The target was the N-acetyltransferase YedL from Bordetella.

Target sequence: MELETAYWDGELVIAVQPREARMSHWIHAPRAWRSLDGQMLFDLTDSDWDLYGVSGDDEDCLVLALRRYPGAGPLVRLTIARGSLDMHLEGRSLPADDLLQQLQAWTDA

Starting nanobody, numbered sequentially along the chain: QVQLVESGGGLVQAGGSLRLSCAASGSISDDSKMGWYRQAPGKQREVVATSLMFSFTLYADSVKGRFTISRDNDKNTVDLQMNNLKPEDTADYYCRAEDGEDGDDPDGYWGQGTQVTVSS

Here is the predicted structure of the unmutated complex.
Amino acid sequence: MELETAYWDGELVIAVQPREARMSHWIHAPRAWRSLDGQMLFDLTDSDWDLYGVSGDDEDCLVLALRRYPGAGPLVRLTIARGSLDMHLEGRSLPADDLLQQLQAWTDA
Amino acid sequence: QVQLVESGGGLVQAGGSLRLSCAASGSISDDSKMGWYRQAPGKQREVVATSLMFSFTLYADSVKGRFTISRDNDKNTVDLQMNNLKPEDTADYYCRAEDGEDGDDPDGYWGQGTQVTVSS
Repeated sequence: MELETAYWDGELVIAVQPREARMSHWIHAPRAWRSLDGQMLFDLTDSDWDLYGVSGDDEDCLVLALRRYPGAGPLVRLTIARGSLDMHLEGRSLPADDLLQQLQAWTDA
Repeated sequence: QVQLVESGGGLVQAGGSLRLSCAASGSISDDSKMGWYRQAPGKQREVVATSLMFSFTLYADSVKGRFTISRDNDKNTVDLQMNNLKPEDTADYYCRAEDGEDGDDPDGYWGQGTQVTVSS
């Protein structure tokens, strides 16, 4: 069962399905879509990318704090713009492709 | 080292309310995940509500609108206000805090649990 939160009067929905990983950790891997038509922005639910928080509800963008489990890396910031839903990973514009691939490239760098 | 102590469980009639409280013995960082989980007899442990960074909260569909998680970083507490309780809410309730400050150990801490019984 997914846990959901909607933003900007339902324009964007973010959901997690918390699951137990090894050592009793509960990964909150997120996915997000536009509520009006169900258009998917990204789906990390099968990954080890863990959501630590979402900020900016009353602003022109949201910031999702992500970190890969297990690991000692810093939190990585994904921003989503209100209206356009354009995404930036640590300030870099994401192509229309796989967020997971971009996150992997970030951690390998 | 953080220790978590739950309180507030008990026996309540259906439709009633309980407030669970979880007190942490040590400092809990801003990027820590905190939450309430439950396990009914013969079932797997399930998430009830989580409180993440930036006051971001999430709820299981079965409790949405009835339960409210709240976090007080000054008191190192996370509470679960449970309203309109149903017999299916009967379970052991566990507090969890992930030790997030060092970022090196994503595994965290569980409390001992507090029993909630909702009679019909």

Every structure and binding effect here came from computation, and none was measured.

## Round 1: L52->T

L52->T, in the binder's CDR2, left it a weaker binder in the prediction. The leucine had rested against the target's Y52, and with threonine the model could not place the nanobody reliably. A shorter, more polar side chain presumably made a poor partner for that aromatic ring.

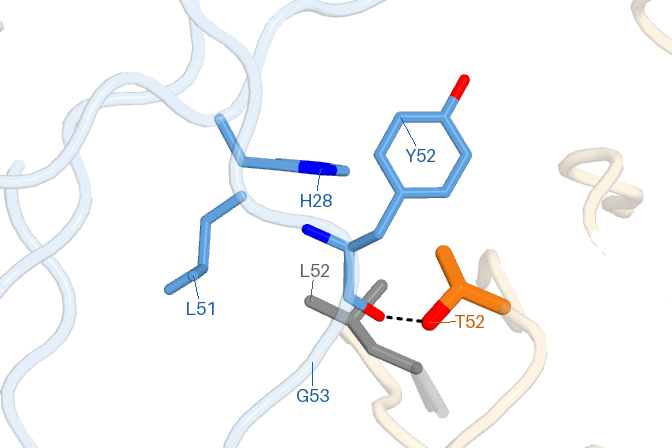
L52->T beside target H28, L51, Y52 and G53, with the old side chain gray, the new one orange and target residues blue. In every panel, a dashed line is a polar contact in that particular model; the text follows the consensus of the predictions, so the two can differ.

## Round 2: G103->D

According to the prediction, the G103->D variant bound no differently from the template, our best design so far. This CDR3 glycine had only grazed the target's G71, while aspartate leaned on neighboring A72. Alanine offers a carboxylate no charged partner, which may be why the contact added little.

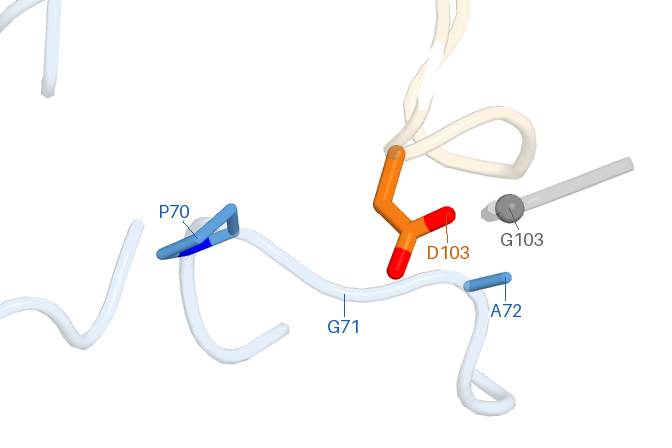
G103->D near target P70, G71 and A72, with the old binder overlaid on the new pose.

## Round 3: L52->V

Honestly, the L52->V mutant looked like a step backward in the model. Leucine's contact with target Y52 again gave way to an uncertain pose. Valine is hydrophobic, so polarity alone could not explain both results. Like threonine, it is shorter than leucine and branches close to the backbone, suggesting that reach and shape mattered.

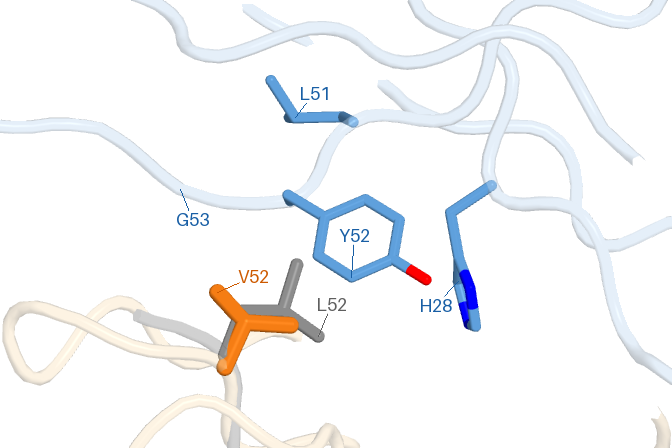
L52->V with target H28, L51, Y52 and G53.

## Round 4: F56->L

F56->L, in CDR2, left the binder equally good by prediction. Phenylalanine had covered the target's T5, Y7, L51, G53 and V54. Leucine kept only G53 and V54, while binder K33 gained a hydrogen bond to the backbone of target W26. Either the ring's wider coverage was dispensable or the new bond made up for it.

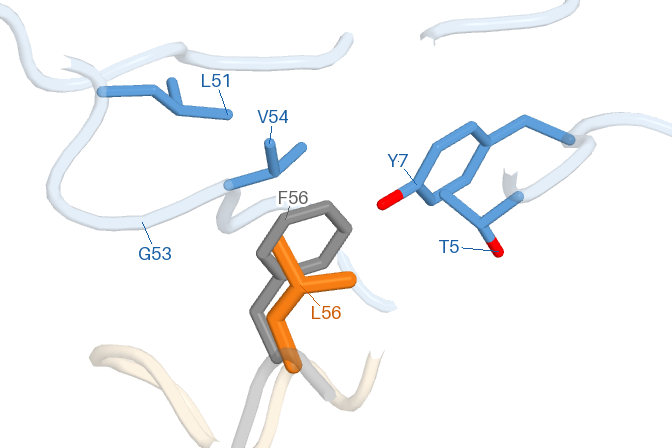
F56->L with target T5, Y7, L51, G53 and V54.

## Round 5: E98->D

According to the prediction, the E98->D variant bound better than the template. In CDR3, glutamate had lain against the target's H25 and hydrogen-bonded to it. Aspartate bonded to the backbone of target W26 instead. It keeps the charge on a shorter, less flexible arm, which may have suited this close approach to the strand. This variant became the template.

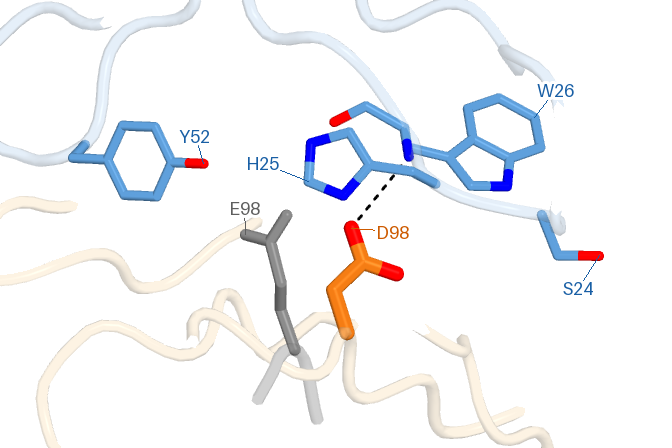
E98->D with target S24, H25, W26 and Y52.

## Round 6: L52->V

Honestly, L52->V on the new template looked like a big step backward in the model. Here the leucine had nestled among target H28, L51 and Y52, and valine once more left no dependable pose. The likely reading was that it could not fill the same space.

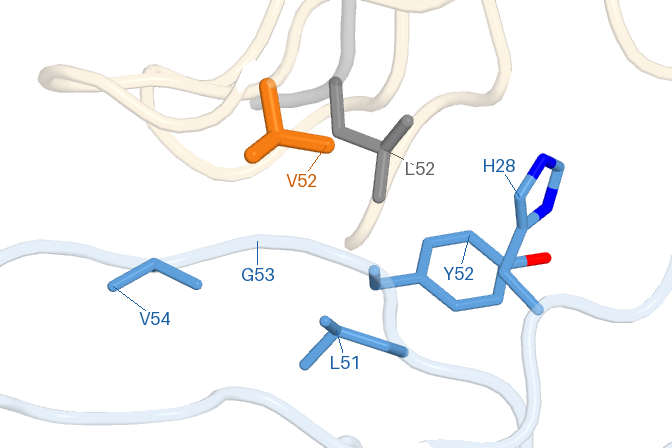
L52->V with target H28, L51, Y52, G53 and V54.

## Round 7: E101->L

E101->L, in CDR3, left the binder's predicted strength about where it was. Glutamate had just brushed the target's R67, whereas leucine settled against A72. Binder D98 also gained a hydrogen bond to target H25, and binder D99 a backbone hydrogen bond to target Y52. These extra contacts brought no net benefit, so the template kept its glutamate.

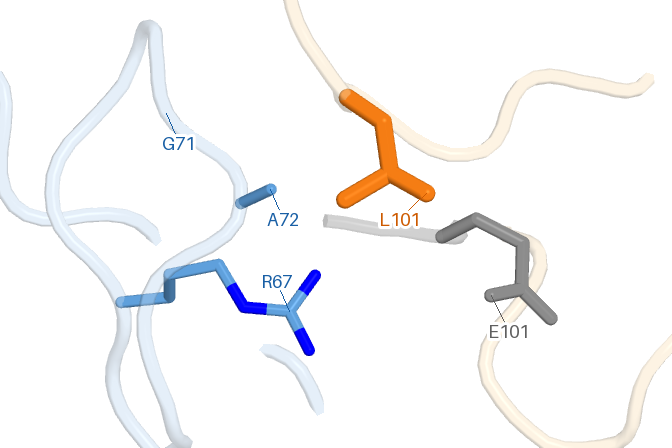
E101->L near target R67, G71 and A72, with the old binder overlaid on the new pose.

## Round 8: F54->H

According to the prediction, the F54->H variant bound worse than the template. This CDR2 phenylalanine had stretched along the target strand at G53, V54 and S55, but histidine reached only S55. Glycine leaves a strand's backbone open for a flat ring to cover, and the smaller, more polar imidazole apparently did that poorly.

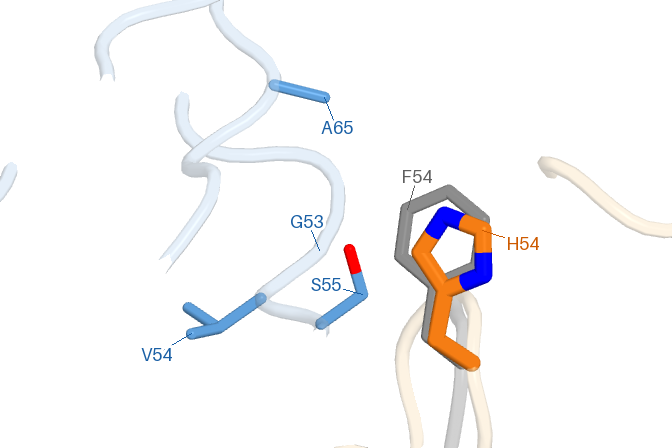
F54->H with target G53, V54, S55 and A65.

## Round 9: F56->M

Honestly, the F56->M mutant looked like a wash in the model. Methionine held on to target L51, G53 and V54 but gave up T5 and Y7, while binder R96 came to rest against target S24. Together with the leucine result, this suggested that a sizable hydrophobic side chain sufficed here. The template retained F56.

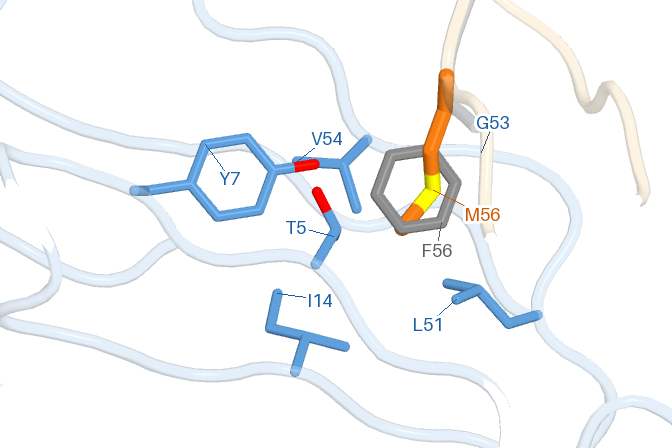
F56->M with target T5, Y7, I14, L51, G53 and V54.

## Round 10: D99->R

D99->R left the nanobody a weaker predicted binder. This CDR3 aspartate had no lasting contact with the target, but arginine put a positive charge near the target's R67, and repulsion was the plausible cost. Target H28 also gained a hydrogen bond from binder K33 and lost its contact with binder L52.

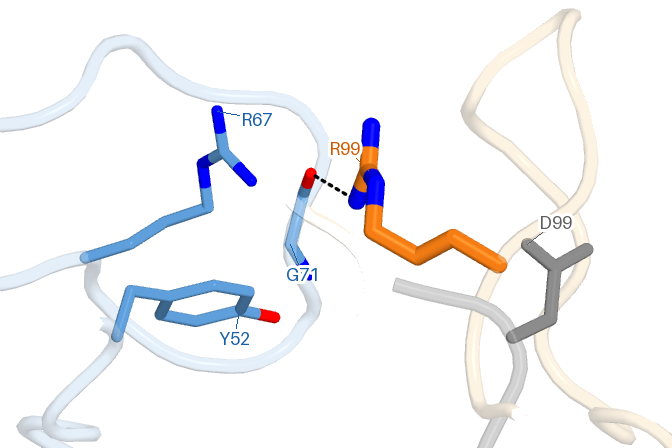
D99->R with target Y52, R67 and G71.

## Round 11: F54->L

According to the prediction, the F54->L variant bound far worse than the template. Like histidine, leucine kept target S55 and lost G53 and V54. Being hydrophobic was apparently not enough without the broad, flat ring. The contacts did not explain why leucine cost more than histidine.

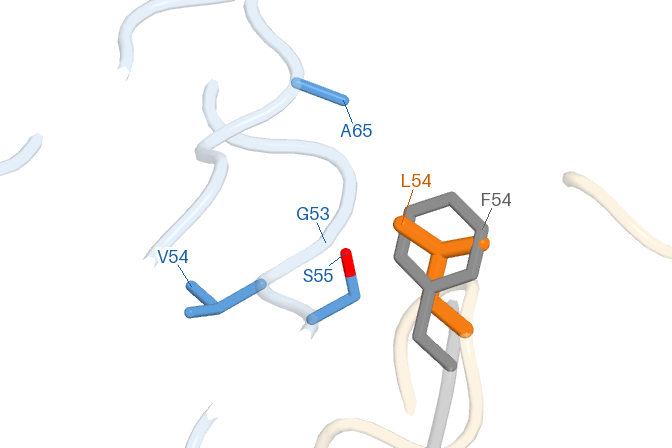
F54->L with target G53, V54, S55 and A65.

## Round 12: F54->G

Honestly, the F54->G mutant looked like a step backward in the model. The ring's cover of target G53 through S55 dwindled to glancing contact with V54 and S55, and the nanobody shifted. Binder K33 and L52 came away from target H28, and binder V47 from target L3. Binder M53 picked up target G53 and binder R96 a hydrogen bond to target H25, seemingly too little to compensate.

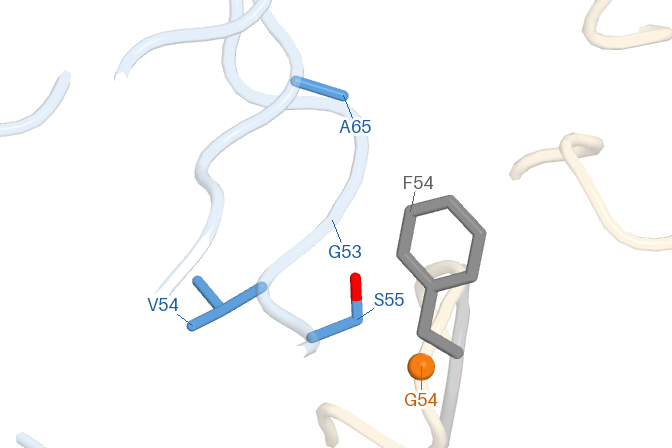
F54->G with target G53, V54, S55 and A65.

## Round 13: F54->S

F54->S left the binder weaker, by the computation. Serine lost target G53 and only skimmed V54 and S55. Its small, polar side chain probably offered too little surface to stand in for the ring.

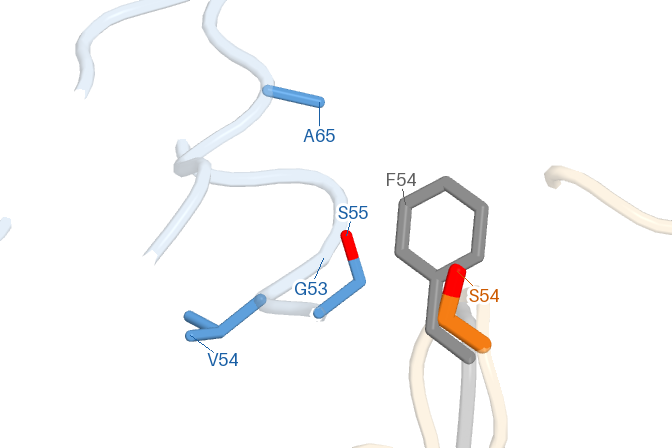
F54->S with target G53, V54, S55 and A65.

## Round 14: D31->E

According to the prediction, the D31->E variant bound better than the template. In CDR1, aspartate had sat against the target's Y52. Glutamate preserved that contact and added a salt bridge to target R67, so the extra methylene likely brought the charge within reach. This variant, carrying both D98 and E31, became the template.

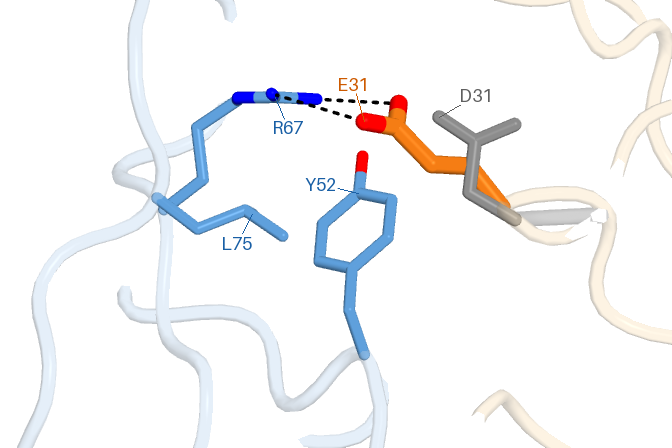
D31->E with target Y52, R67 and L75.

## Round 15: F54->G

Honestly, F54->G on this template looked like a major step backward in the model. Where the ring had spanned target G53 through S55, glycine merely brushed V54. Binder E31, F56 and L58 lost their contacts with target Y52, G53 and T5, respectively, although binder K33 gained contact with target Y52 and a hydrogen bond to target H28. The ring seemed to help seat other residues too.

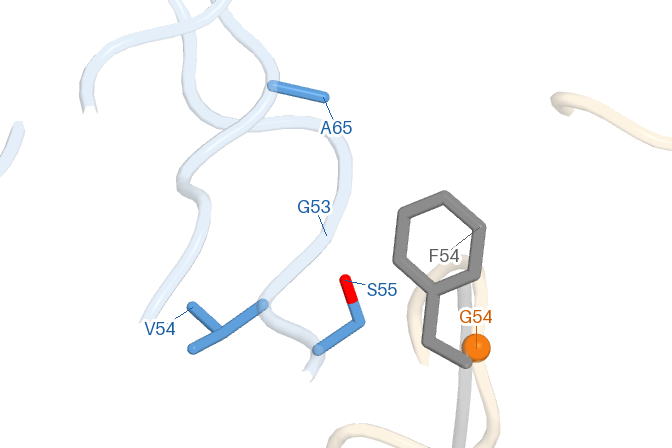
F54->G with target G53, V54, S55 and A65.

## Round 16: M53->W

M53->W, in CDR2, left the nanobody a much weaker predicted binder. Methionine had touched target Y52 and L75 and shared a backbone hydrogen bond with Y52. Tryptophan kept all that and reached target A65. Elsewhere, binder K33 gained contacts with target H28 and Y52, and binder R96 with target S24. But binder E31 lost target Y52, and binder F56 lost target L51. The bulky indole may have unsettled its neighbors, though the contacts hardly explained so large a drop.

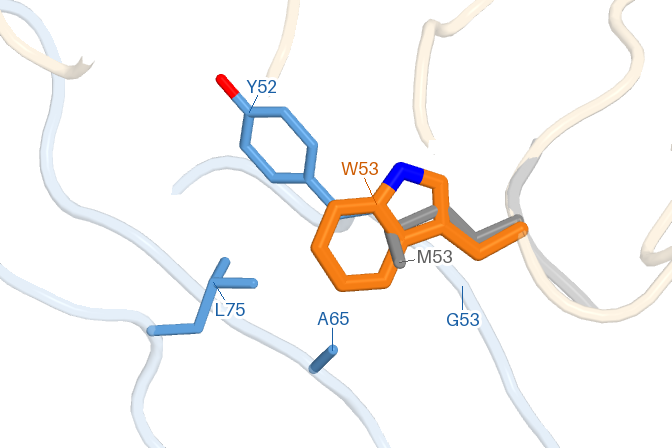
M53->W with target Y52, G53, A65 and L75.

## What the target wanted

The best design carried E98->D and D31->E. It was predicted to bind far better than the starting nanobody, with moderate confidence in the modelled interface.

Final sequence: QVQLVESGGGLVQAGGSLRLSCAASGSISDESKMGWYRQAPGKQREVVATSLMFSFTLYADSVKGRFTISRDNDKNTVDLQMNNLKPEDTADYYCRADDGEDGDDPDGYWGQGTQVTVSS

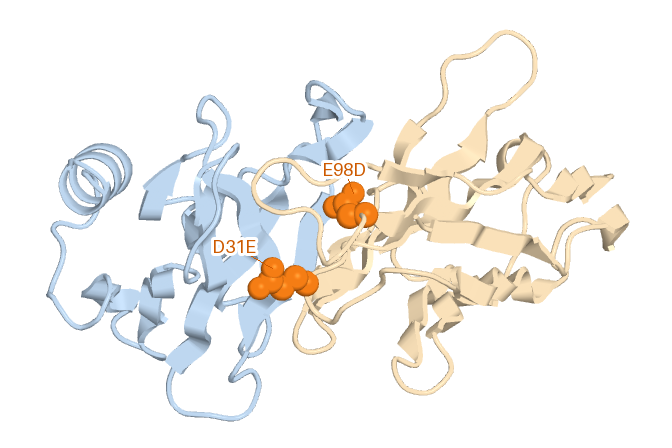
The final complex, with the target pale blue, the binder pale orange and the side chains that differ from the start as orange spheres.

The predictions favored a hydrophobic CDR2 laid along the target strand from L51 to S55. On the binder, that meant leucine's reach at 52, phenylalanine's flat ring at 54, and methionine rather than tryptophan at 53. Position 56 was more forgiving, accepting phenylalanine, leucine or methionine.

Around that core, they favored acids of a fitting length: glutamate at binder 31 to reach target R67, and aspartate at binder 98, which hydrogen-bonded to target H25 in the final model. Binder K33 and K64 formed salt bridges with target D50 and E4, and binder Y37, R96 and W110 rested on target W26, though none of these positions was varied.

The predictions argued against shortening binder 52, replacing the ring at 54, or putting a positive charge near target R67. New contacts with target A72 from binder 101 or 103 brought no predicted gain.